User: How can a small protein grip a surface where greasy side chains sit among charged and hydroxyl groups that are costly to take out of water? The target is a DUF3850 domain-containing protein from Runella.

Target sequence: MTHILKTEPLYFWAIWNRNKLFEARKDDRNFQVGDTLHLVEYSSVLQSYSKFYITAEISFKLEGERFGIKKGFCILSLKNLQNHEHTEREVSAIPQNRGIETL

Starting minibinder: QLRLSAEQRQRFSEGFVDRVDRISEMEDAEEVEEEFAEFLEEVDVDEEDARKLFKGFAKFLKEAGLVDDDELFDVDEDELFEGVKRRLEERRRQ

Here is the predicted structure of the unmutated complex.
């Protein structure tokens, strides 16, 4: 399964540079190990997407209610990360209103 | 709404990422005002868009838990932006 997730610039570039290798998300899509994430850079300040996105595979899922993680949230470990750039036309095709707030 | 050029959007994104942590750790309003003025000068926007960007950035910092409201804001957000605006005007006169 592939999930398209809005990712704020602060966290997006941390993943792009491999300083952050996880996502903390509301588990509203029943994320599973082996699923693919498309992390799209989205600025809530600008209310717009950039041309950049990251693909990754979920390698581990930590369910909420443990270790101070909020109920209904999960932590997703990422592997096989690849950095990508769209053309401006491809950016206009990115689905809206899909993401949970990123940490 | 914000009507930024592609170049302005890129400059905002770069400056935002560069500055979020630094601004979140600042201890007084004058430091925040100067940093925001420098940032908005780099983005090169008019006053109306500068105000919208400032408010969005401040909202992001608060909602992300990156700033403690009590540390910067014995002065309300509108007063803080007026300080940003004066500093931005000074920079543009040079």

Reply: It has to cover the nonpolar groups while leaving the polar ones a partner or access to water. Here the target offers P9, L10, Y11 and W13 on a helix, V45 and L46 on a loop, and E8, E41, Y49 and several serines nearby. The binder meets them mainly with helix 1, helped by helix 3. All structures and effects are computed rather than measured in an experiment. Each round is compared with the parent, the best design up to that point.

User: What happens with F60→R?

Reply: F60, on binder helix 3, rests against target E8. Predicted affinity falls, and the variant has no reliable placement on the target. Arginine could in principle pair with glutamate, but this position may need a flat, nonpolar surface more than an opposite charge.

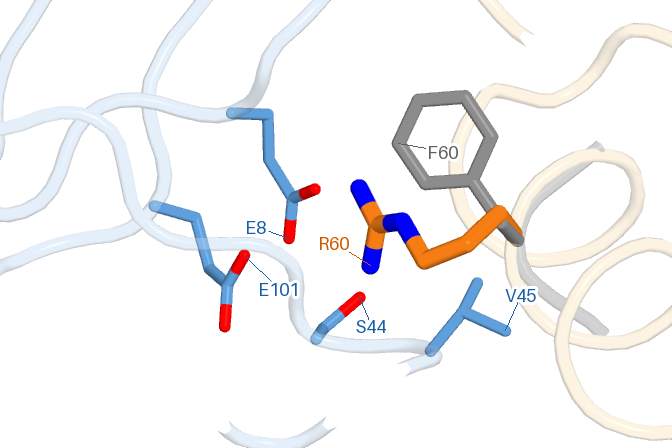
F60→R is overlaid on the parent's pose, with the old side chain gray, the new one orange and target E8, S44, V45 and E101 blue. Only one of the repeated predictions is pictured each time, with dashes for its possible hydrogen bonds; some don't hold up in repeat predictions, and the text doesn't count them.

User: And Q10→S/F12→L/F39→Y?

Reply: On binder helix 1, Q10 grazes target F52 and F12 lies against target V45 and L46, while F39 on helix 2 has no consistent contact. The combination is a poorer predicted binder, with an uncertain pose. Losing the ring over the nonpolar loop is a plausible cause, though the replacements cannot be judged separately.

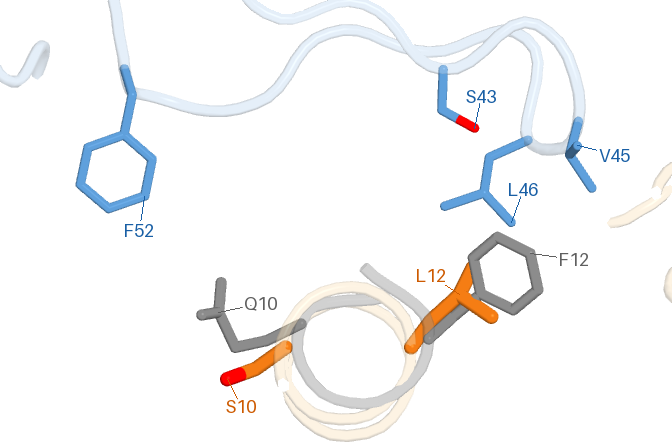
Q10→S/F12→L is laid onto the parent's pose beside target S43, V45, L46 and F52.

User: What about R9→L?

Reply: R9, on binder helix 1, leans on target L46 and hydrogen-bonds to S48. The predicted effect is negative, and no dependable binding arrangement emerges. Leucine is shorter and its side chain cannot donate a hydrogen bond, which may matter at this polar edge.

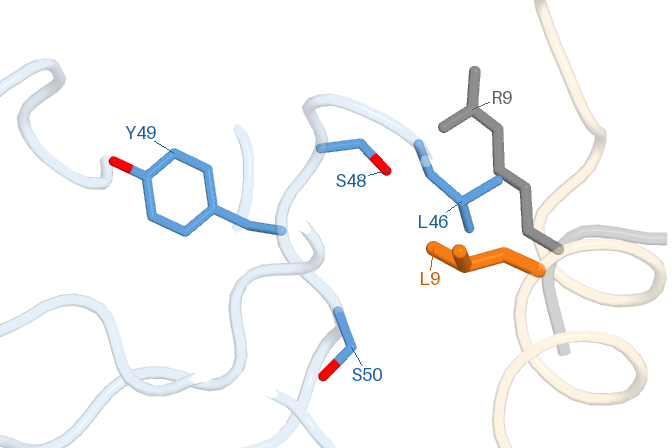
R9→L is superimposed on the parent's pose near target L46, S48, Y49 and S50.

User: How does S13→D fare?

Reply: S13, also on binder helix 1, forms a hydrogen bond with target E41. The variant ranks lower and cannot be placed with confidence. Aspartate would bring a negative charge close to the glutamate, so repulsion is a likely reason. The starting design is still the parent.

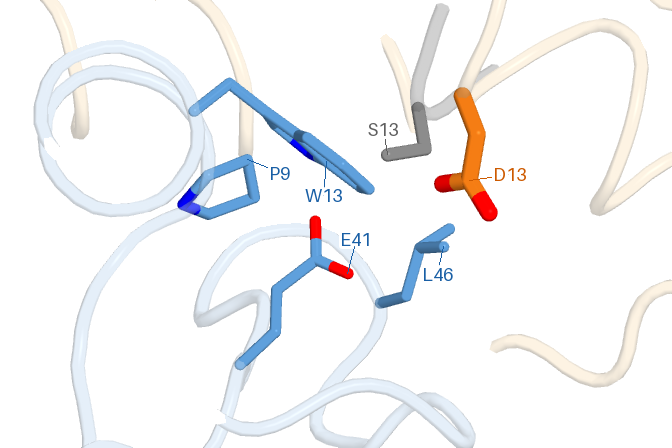
S13→D is shown with target P9, W13, E41 and L46.

User: What does D21→N do?

Reply: D21 lies farther along binder helix 1, without a lasting target contact. Predicted affinity rises sharply, and this becomes the parent. N21 only brushes target L10. Binder V17 gains packing against L10 and leaves target W13, while binder R9 stops packing against target L46. These shifts do not readily explain so large an effect, although removing a negative charge may help at a site containing glutamates.

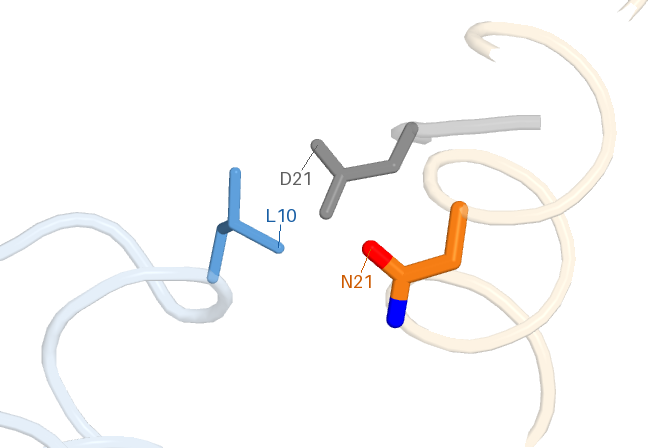
D21→N appears beside target L10.

User: What comes of G56→F?

Reply: G56, on binder helix 3, just reaches target V45. Predicted affinity decreases greatly, leaving no trustworthy pose. Glycine lets a helix approach another surface closely, and there is probably no room for a phenyl ring.

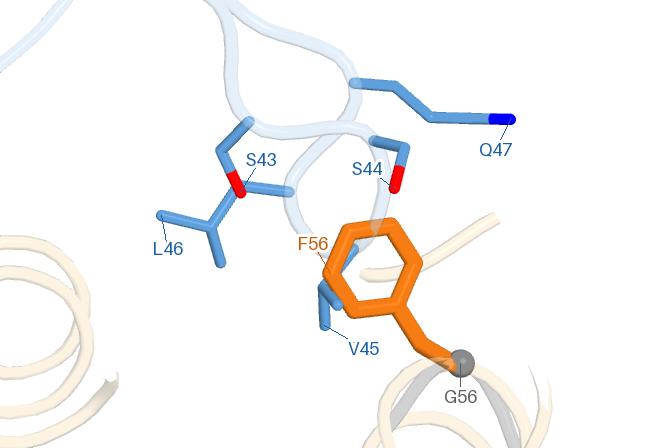
G56→F is overlaid on the parent's pose near target S43, S44, V45, L46 and Q47.

User: And L53→M, a turn away?

Reply: Binder L53 lightly touches target V45 and L46. The variant is a much poorer predicted binder, and its position on the target is unresolved. Such faint contacts do not account for that. Perhaps branched leucine supports the binder's own helix packing in a way that flexible methionine cannot.

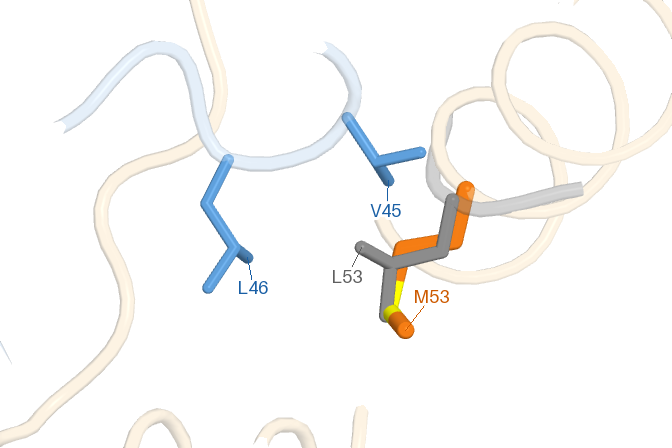
L53→M is laid onto the parent's pose beside target V45 and L46.

User: What is the result of K52→V?

Reply: K52, on binder helix 3, has no regular partner on the target. Predicted affinity is about the same, so the parent stays. Valine finds no partner either, which is presumably why the change in charge and shape matters little.

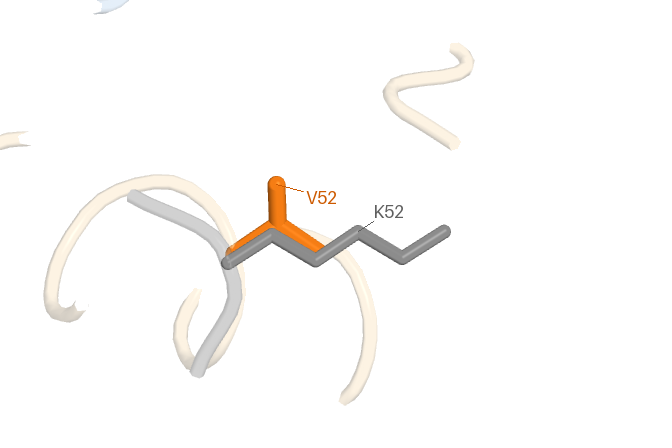
K52→V is shown with no target residue close enough to draw.

User: What happens with S13→R?

Reply: In the current parent, binder S13 only skims target L46. Predicted affinity increases, and the replacement is carried forward. R13 forms a salt bridge with target E41, lies against L46 and S50, and hydrogen-bonds to the S48 side chain and the backbone of S48 and Y49. Arginine seems to suit this mixed surface because its long stem covers nonpolar atoms while its charged tip donates hydrogen bonds in several directions.

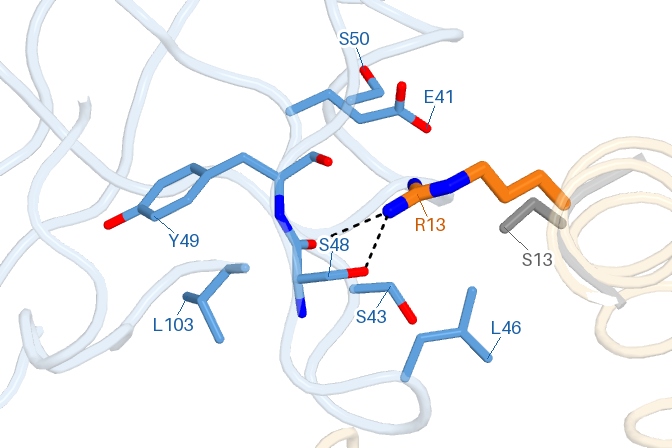
S13→R is drawn among target E41, S43, L46, S48, Y49 and S50.

User: How about L66→I?

Reply: L66, in a binder loop, makes glancing contact with target L10. The variant ranks about level with the parent and is not kept. Isoleucine has no persistent target contact, suggesting that the original touch contributes little.

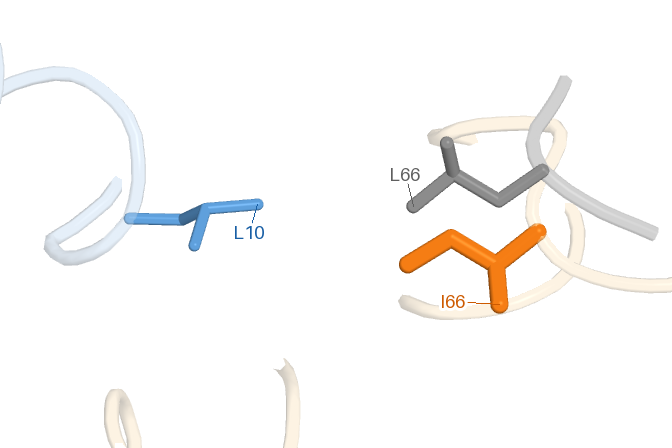
L66→I is shown near target L10.

User: What does G56→F do in the parent that carries R13?

Reply: Binder G56 still grazes target V45. Predicted affinity falls steeply again, with no convincing placement. The repeat suggests a local lack of space that the arginine's contacts cannot offset.

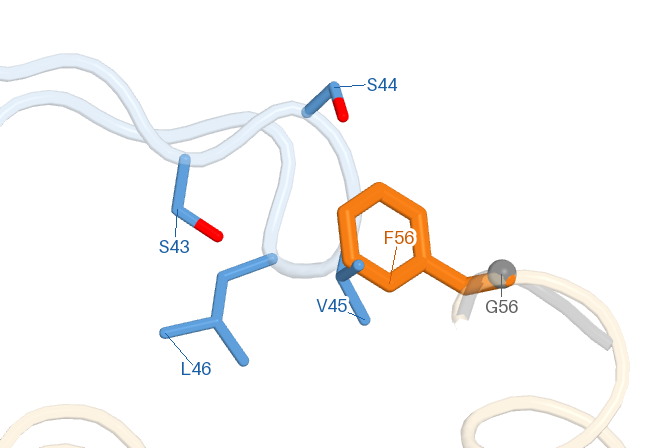
G56→F is superimposed on this parent's pose beside target S43, S44, V45 and L46.

User: And S5→T?

Reply: S5 sits in the loop before binder helix 1 and does not consistently meet the target. The predicted effect is neutral, and serine stays. Threonine also remains out of contact, so its extra methyl group probably has little to gain or disturb.

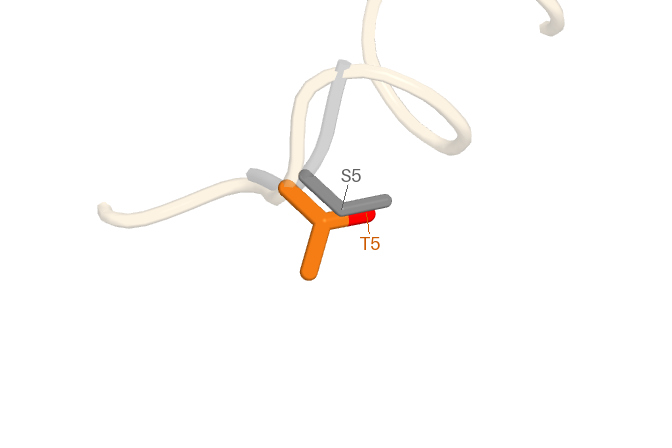
S5→T appears with no target residue near enough to include.

User: What follows from R13→K?

Reply: Binder R13 pairs with target E41, rests on L46 and S50, and hydrogen-bonds to S48 and Y49. The lysine variant ranks far lower. K13 retains only the L46 packing, although binder R9 gains a hydrogen bond to target S48. Positive charge alone appears insufficient, since lysine's amine cannot reproduce the broad, planar spread of donors in arginine's guanidinium group.

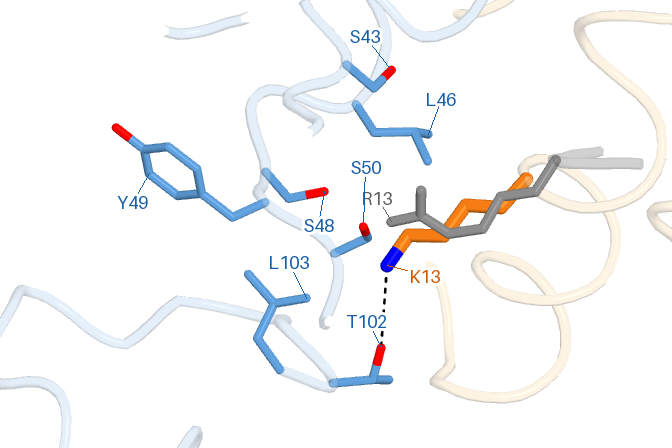
R13→K is drawn with target S43, L46, S48, Y49 and S50.

User: How does F16→Y/F57→M/D74→G turn out?

Reply: In the binder, F16 on helix 1 sits against target P9, F57 on helix 3 brushes target V45, and D74 in a loop has no stable contact. This is a better predicted binder, and all three replacements enter the parent. Y16 covers both P9 and V45, M57 still only brushes V45, and G74 stays out of contact. Binder F60 also gains packing against target Y11. Broader aromatic coverage may explain the gain, as might shedding another negative charge, but no single replacement can take the credit.

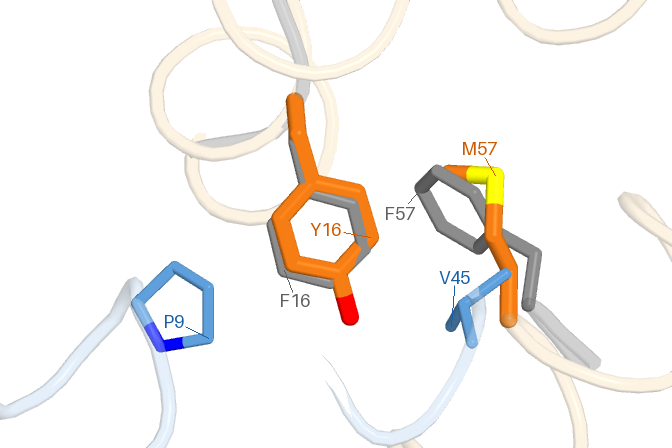
F16→Y/F57→M is shown with target P9 and V45.

User: What about R13→H?

Reply: In this parent, binder R13 keeps its packing against target L46 and S50 and its hydrogen bonds to S48 and Y49, though the E41 salt bridge is absent. With histidine, predicted affinity decreases. H13 touches only L46, and binder R9 again picks up target S48. Histidine is probably too short to span the hydrogen-bonding groups that arginine reaches.

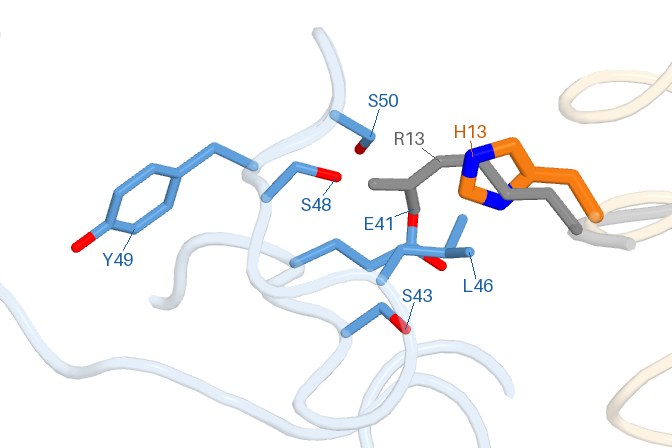
R13→H appears among target E41, S43, L46, S48, Y49 and S50.

User: What is the effect of Y16→M/V17→L/F60→M?

Reply: Binder Y16 contacts target P9 and V45, binder V17 contacts P9 and L10, and binder F60 lies across E8, L10 and Y11. The predicted effect is strongly negative. M16 keeps only P9, L17 meets target L10 and W13, and M60 merely grazes L10. Binder R13 also loses its backbone hydrogen bonds to target S48 and Y49 and its packing against S50. Exchanging rigid rings for flexible chains while enlarging the valine may shift how the binder sits, but the individual contributions are unknown.

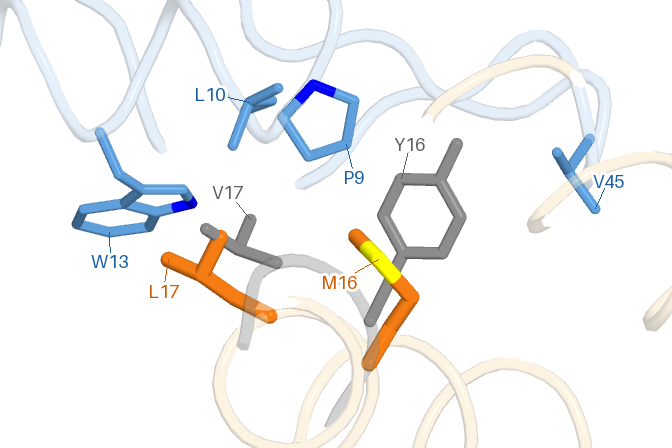
Y16→M/V17→L is drawn with target P9, L10, W13 and V45.

User: And F60→H by itself?

Reply: The parent is unchanged, with its F60 spanning target E8, L10 and Y11. Predicted affinity falls a long way, so phenylalanine stays. H60 makes only faint contact with E8, while binder Y16 loses target V45 and binder V20 loses target L10. The smaller, more polar ring probably covers this patch poorly, and the losses on helix 1 suggest that F60 helps seat the wider interface.

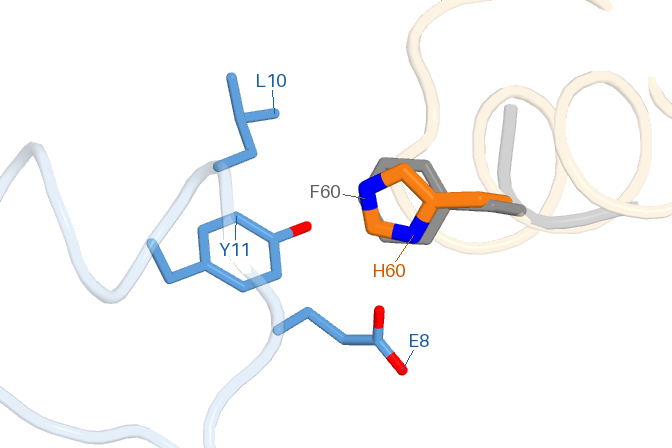
F60→H is shown beside target E8, L10 and Y11.

User: Which design is best overall?

Reply: The one carrying S13→R/F16→Y/D21→N/F57→M/D74→G. It is a far better predicted binder than the start, and its interface is modelled with confidence.

Final sequence: QLRLSAEQRQRFREGYVDRVNRISEMEDAEEVEEEFAEFLEEVDVDEEDARKLFKGMAKFLKEAGLVDDDELFGVDEDELFEGVKRRLEERRRQ

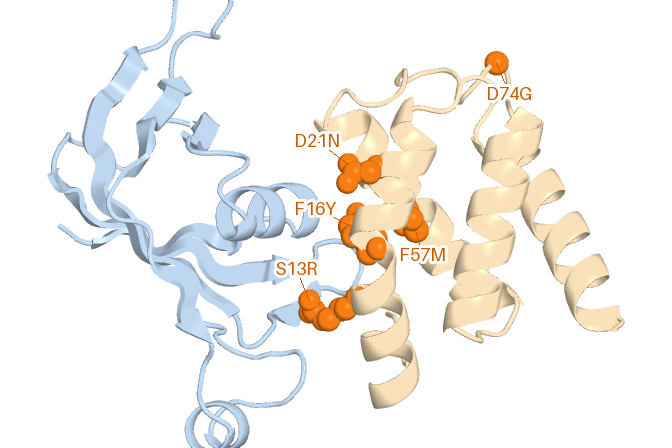
The whole final complex has the target in pale blue and the binder in pale orange, with side chains that differ from the start as orange spheres.

User: So what does this target want from a binder?

Reply: The predictions favor nonpolar coverage of two neighboring patches. Binder L2 and F12 cover the target's V45 and L46 loop, binder V17 and V20 cover the P9 and L10 patch, and the ring of binder Y16 links the two. Binder position 60 does best with phenylalanine against target E8, L10 and Y11, ahead of arginine or histidine.

At the polar edge, they favor arginine at binder position 13, reaching target S48 and Y49, over serine, aspartate, lysine or histidine. They also favor keeping binder R9, which finally hydrogen-bonds to the backbone of target L46, and neutral asparagine over aspartate at binder position 21.

On binder helix 3, they argue against a bulky ring at G56 or methionine at L53, even though both residues scarcely meet the target. The replacements tried at binder positions 5, 52 and 66 make little predicted difference.